The starting design is a nanobody (VHH) against a GntR-family transcriptional regulator from Gammaproteobacteria, possibly a single domain of it.

Target sequence: MTNLTITQIEEKLCAIIADVKRIASNDVSLNANDDFINKYHLTSMDAVSLSVRISEDFGFGFGQEAEDIDGLASFGSLTQLIQKRVA

Starting design: EVQLVESGGGLVQAGGSLRLSCVASGIDVETRILAWYRQPPGNERDWVATILLIWIVYADSVKGRFTVSRDNAKNTLYLQMNSLEPEDTATYYCWDKRNSIWGQGTLVTVSS

A model of the two together, with the target as the first chain:
Amino acid sequence: MTNLTITQIEEKLCAIIADVKRIASNDVSLNANDDFINKYHLTSMDAVSLSVRISEDFGFGFGQEAEDIDGLASFGSLTQLIQKRVA
Amino acid sequence: EVQLVESGGGLVQAGGSLRLSCVASGIDVETRILAWYRQPPGNERDWVATILLIWIVYADSVKGRFTVSRDNAKNTLYLQMNSLEPEDTATYYCWDKRNSIWGQGTLVTVSS
Repeated sequence: MTNLTITQIEEKLCAIIADVKRIASNDVSLNANDDFINKYHLTSMDAVSLSVRISEDFGFGFGQEAEDIDGLASFGSLTQLIQKRVA
Repeated sequence: EVQLVESGGGLVQAGGSLRLSCVASGIDVETRILAWYRQPPGNERDWVATILLIWIVYADSVKGRFTVSRDNAKNTLYLQMNSLEPEDTATYYCWDKRNSIWGQGTLVTVSS
């Protein structure tokens, strides 16, 4: 079984955010404390796409637990949530 | 400055309904993680529900009876409480996770 590293999760998330917002991956710049939802102005439609992409790319149902919502507080908390869920 | 002000509490008979409001300033209710908590008399605050964008989750004790919603134009979060039971008696608070800001609370009393 191969575990994803934090860096691999971060790279996948940045690619997902870029795809959801329809911008180039190189245009996404996020540090652990960044509130990416507000930084990139995610809408409700973007949130639907994000939820689907996280669920598909990481292989778990995202968005159904309070912990999932708490993870959305920042880029760093989301990467940690995903690492916990895929472990 | 972030402020949250709850209102709409009162006395209601068991089986009744009540809608609480939380008016926010200094944040956008659509894009912030916001939650409802309640504190029964003499007890700790208990989590009720959390909302962010499309994501809404509820405590098991209120599922199917309580509904969270927003009015983005009024920057207001709502808690619709149906089929109220005496054990729902509490002071209800809204909470902004990012800033760790609580409202002052609104008292709900459910009589049998």

Numbering runs sequentially along each chain, not by an antibody scheme. Nothing here was made or assayed; all structures and binding effects are computed.

The binder sits on a mostly helical surface. Its CDR2 residues T50, L52, L53, I54, W55 and V57 cover a largely nonpolar patch including target I37, A47, I69 and L72. In CDR1, T31 and R32 hydrogen-bond to target N38, R32 pairs with target D35, and I33 touches target I69, D70 and A73. Framework W47 meets target A66, and CDR3's K97 meets target D70. All mutations are in the binder, and each design is built on and compared with the current lead, initially the starting design.

Problem: Binder T50 touches target I69, while W55 lies against target A47, F62, G63, I69 and L72 and hydrogen-bonds to S51. What do T50M and W55Y do together?

Solution: Predicted binding is much weaker, and no reliable binding mode emerges. Tyrosine may fill tryptophan's site poorly, but the two effects cannot be separated.

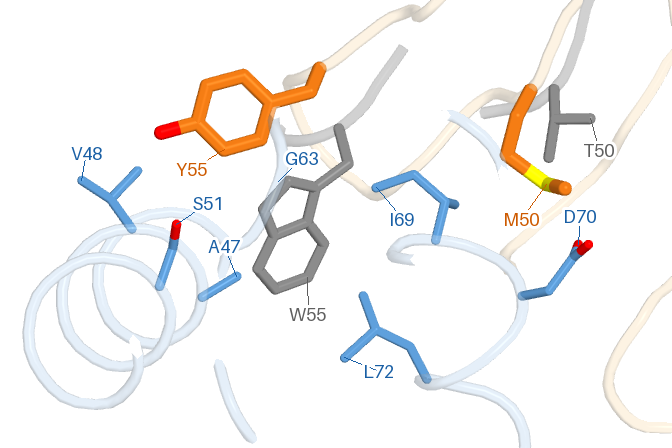
W55Y and T50M near target A47, S51, I69 and L72, with old side chains gray, new ones orange and target residues blue. Each close-up shows one of several predicted models, with close polar atoms joined by dashes; the text counts only contacts that most of the models share.

Problem: Binder I54 rests on target S44, A47 and V48. How does I54M fare?

Solution: It is predicted to destabilize the complex. Methionine reaches the same residues, but binder W55 loses target F62. A flexible chain may brace the loop less well than branched isoleucine.

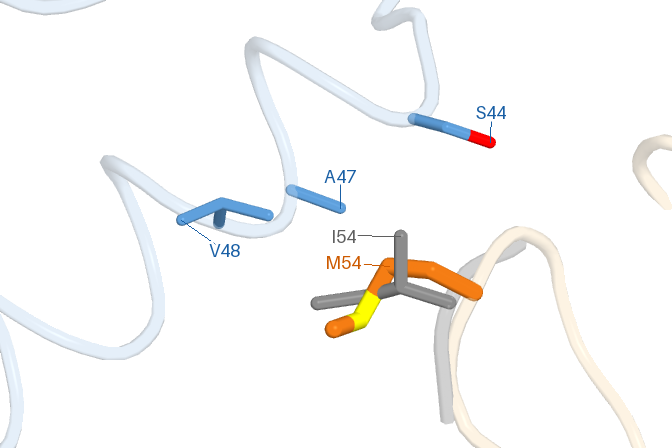
I54M beside target S44, A47 and V48.

Problem: Binder T31 hydrogen-bonds to target N38, and I54 covers target S44, A47 and V48. What follows from T31K with I54L?

Solution: This design is expected to be a far weaker binder and cannot be placed with confidence. Losing threonine's hydroxyl or moving isoleucine's branch could each be responsible.

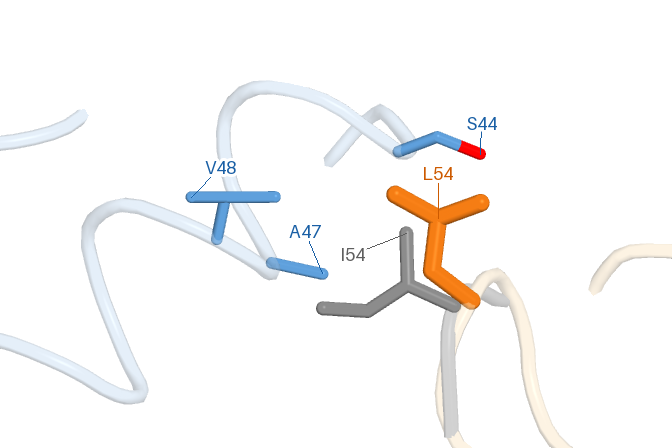
I54L beside target S44, A47 and V48.

Problem: Binder L52 nestles among target I37, I69 and L72, with I54 on the S44–V48 stretch. What about L52M plus I54T?

Solution: The pair is computed to be highly unfavorable, leaving the binding geometry uncertain. Both mutations reshape nonpolar contacts, and neither can be singled out.

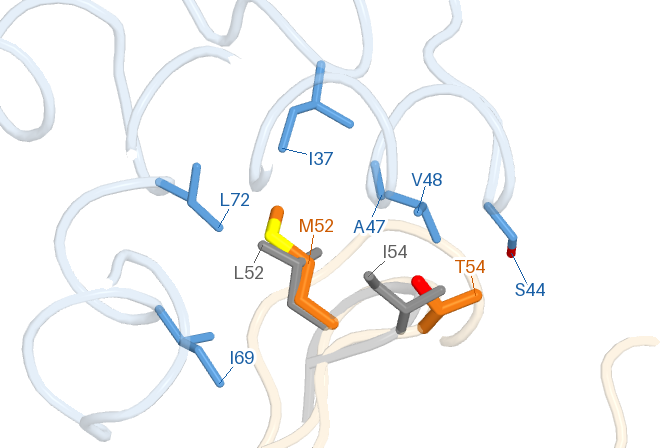
L52M and I54T with target I37, S44, A47, V48, I69 and L72.

Problem: Binder T50 contacts only target I69. What does T50Q do?

Solution: It is predicted to stabilize the complex, and joins the current lead. Glutamine keeps the I69 contact and hydrogen-bonds to target D70 and the backbone of A66. Its longer reach and amide group probably satisfy polar partners that threonine misses.

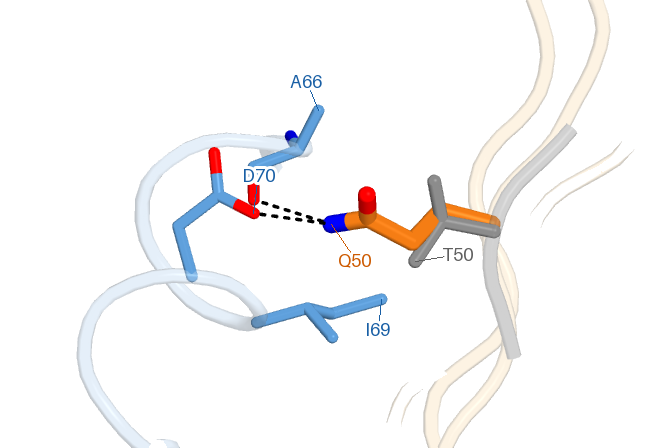
T50Q with target A66, I69 and D70.

Problem: Binder K97 now forms a salt bridge with target D70, and I54 still touches target S44, A47 and V48. How do I54T and K97D fare together?

Solution: Predicted binding is much weaker. T54 retains only S44, and D97 makes no lasting target contact. Lost nonpolar coverage and an acid replacing D70's positive partner may both contribute.

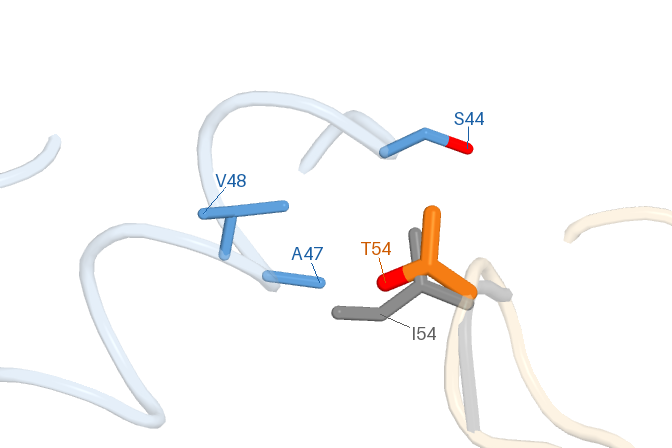
I54T beside target S44, A47 and V48.

Problem: In the current lead, binder T31 touches target I37 and makes two hydrogen bonds to N38, one involving backbone. What is the effect of T31D?

Solution: The mutation is predicted to be harmful. Aspartate only grazes N38. Threonine's hydroxyl and methyl groups seem better suited to this mix of polar and nonpolar neighbors.

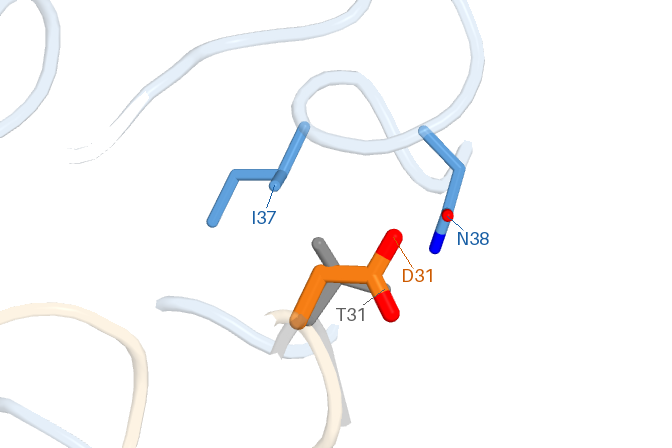
T31D near target I37 and N38.

Problem: Binder V57 lies against target E65, A66 and I69. What happens with V57A?

Solution: Predicted binding is stronger, so the current lead takes on A57. Alanine touches only A66 in this model. Space here may be tight, with a smaller side chain letting the loop settle more comfortably.

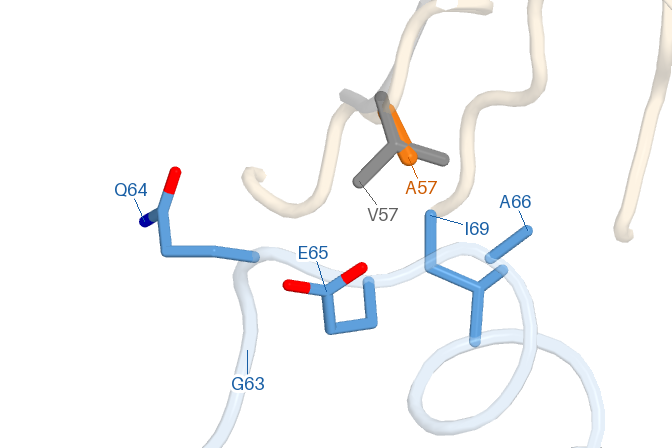
V57A near target E65, A66 and I69.

Problem: Binder W55 now spans target A47, L50, F62, G63, I69 and L72 and hydrogen-bonds to S51. What does W55S do?

Solution: It is predicted to destabilize the complex severely, and no dependable arrangement is found. Serine can hydrogen-bond, but presumably cannot replace the broad indole ring that fills this site.

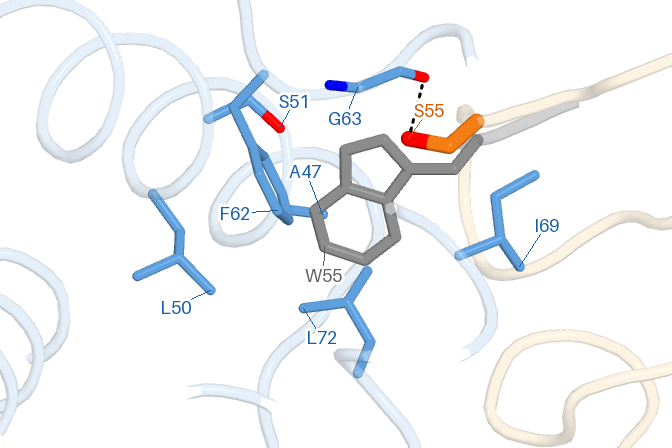
W55S among target A47, L50, S51, F62, I69 and L72.

Problem: Binder L52 currently touches target I37 and L72. How does L52F compare?

Solution: The design is expected to be a much weaker binder. Phenylalanine meets both residues, but binder T31 loses a hydrogen bond to target N38. The bulkier ring may push the neighboring CDR1 out of position.

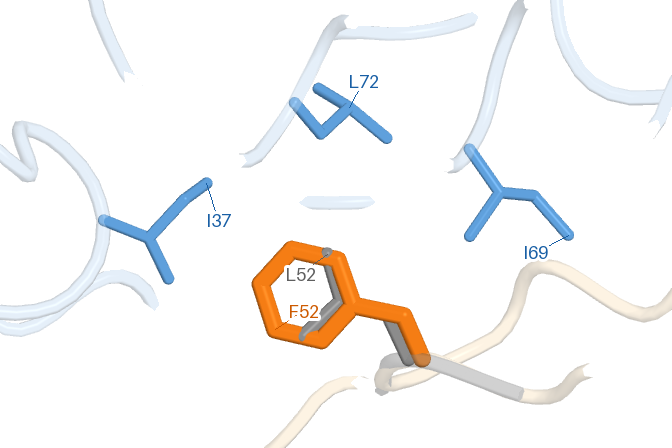
L52F with target I37, I69 and L72.

Problem: Binder I54 covers target S44, A47 and V48. What comes of I54D?

Solution: It is computed to be unfavorable. Aspartate hydrogen-bonds to S44, and binder L53 gains target T43, but the A47 and V48 contacts disappear. The new bond apparently does not repay the lost nonpolar fit.

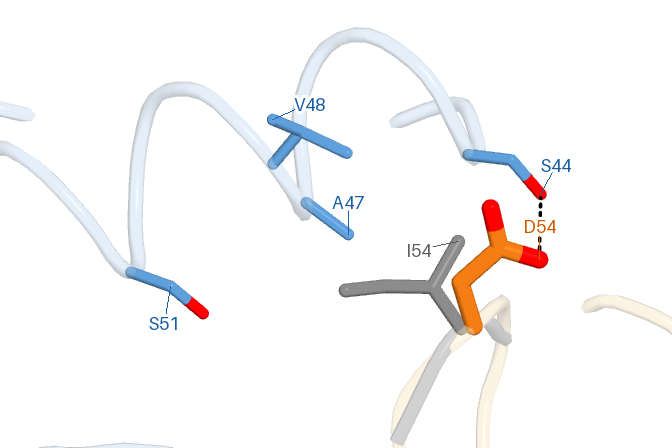
I54D near target S44, A47, V48 and S51.

Problem: Binder L53 leans on target I37 and A47, and A57 on target A66. What do L53V and A57L do together?

Solution: They are predicted to be very harmful, with no trustworthy placement of the binder. Valine may fall short or leucine may crowd its site; this design cannot tell which.

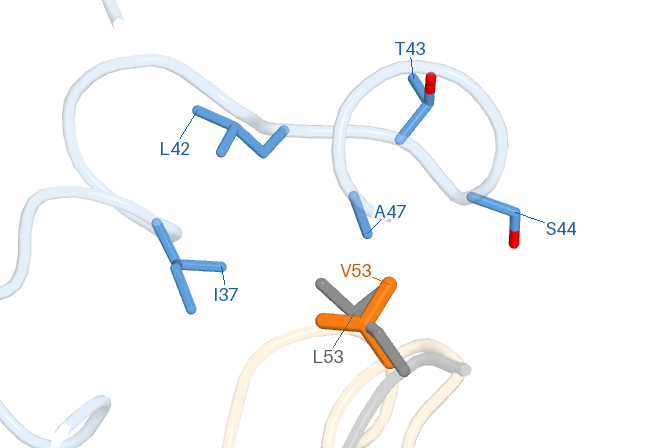
L53V near target I37, T43, S44 and A47.

Problem: Binder I33 touches target I69 and A73. What is the result of I33V?

Solution: Predicted binding is weaker. Valine keeps both partners, so the contacts do not explain the drop, though one fewer carbon could loosen the fit.

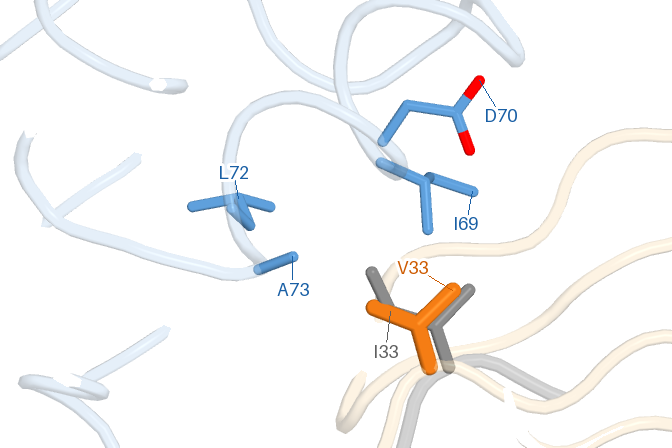
I33V with target I69, D70, L72 and A73.

Problem: Binder I51, in CDR2, has no persistent target contact. How does I51G fare?

Solution: It is predicted to destabilize the complex. Glycine just brushes target I69, while binder T31, I33 and L53 pick up target I37, L72 and T43, respectively. These gains do not account for the outcome; isoleucine may support the loop from within.

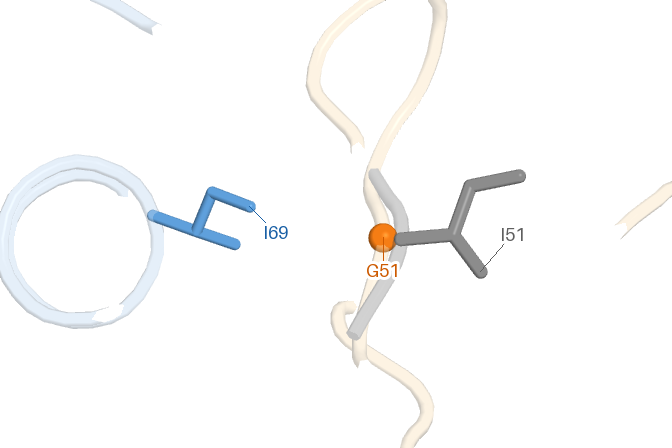
I51G near target I69.

Problem: Binder V29 makes no regular target contact. Binder R98 forms a salt bridge with target D35 and hydrogen-bonds to the backbone of A73. What follows from V29A with R98K?

Solution: The pair is predicted to be helpful, and both mutations enter the current lead. A29 stays off the target, and K98 keeps only the salt bridge. Binder T31 gains target I37, while I54 loses V48 and K97 lies less closely against D70. The contacts offer no clear explanation, and neither mutation can be credited alone.

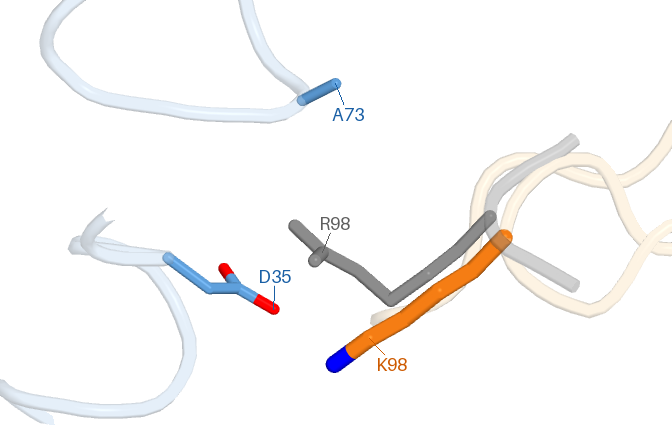
R98K with target D35 and A73.

Problem: Binder A57 now touches target E65 and A66. What does A57L do by itself?

Solution: It is computed to be strongly unfavorable. Leucine adds target I69, and binder L52 and I54 regain I69 and V48. However, W55 loses target L50 and trades its S51 hydrogen bond for simple contact. Bulk at 57 probably displaces the tryptophan, which fits alanine outdoing valine and could explain the earlier L53V/A57L result.

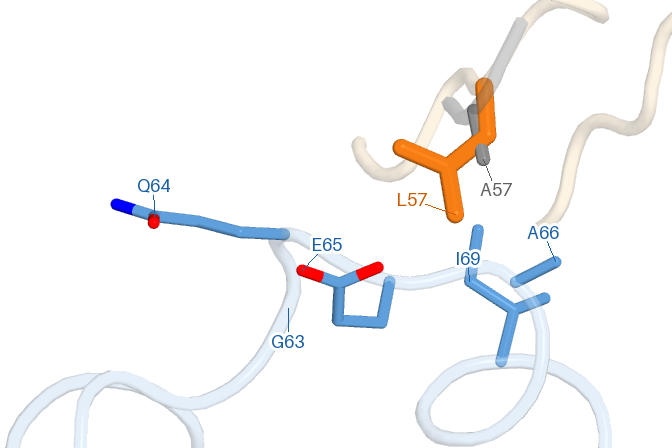
A57L near target E65, A66 and I69.

The best design overall carries V29A, T50Q, V57A and R98K. Its predicted binding is much stronger than the starting design's, and its interface is modelled with confidence.

Final design: EVQLVESGGGLVQAGGSLRLSCVASGIDAETRILAWYRQPPGNERDWVAQILLIWIAYADSVKGRFTVSRDNAKNTLYLQMNSLEPEDTATYYCWDKKNSIWGQGTLVTVSS

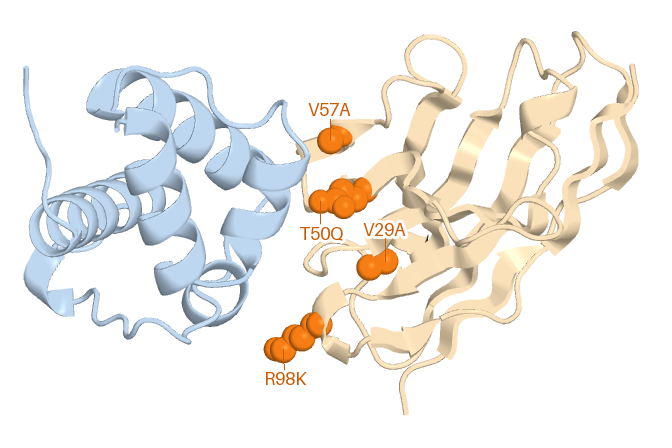
The final complex, with the target pale blue, the binder pale orange and side chains that differ from the start as orange spheres.

For this target, the predictions favor a closely fitted nonpolar core. Binder W55 supplies a large ring between target A47, L50, F62, I69 and L72, plus a hydrogen bond to S51. Around it, leucine suits position 52 and isoleucine suits 33 and 54. L53 also contributes contacts, though it is never changed alone. Position 57 does best small, and I51 is worth keeping despite lying off the interface.

At the rim, the predictions favor polar groups with definite partners: binder T31 for target N38, and Q50 for D70 and the A66 backbone. The best design also pairs binder K97 and K98 with target D70 and D35. The models argue against added bulk at 52 or 57, trimming 33, 51 or 55, methionine at 54, and aspartate at 31 or 54. Extra contacts alone do not ensure stronger predicted binding, especially when they disturb W55.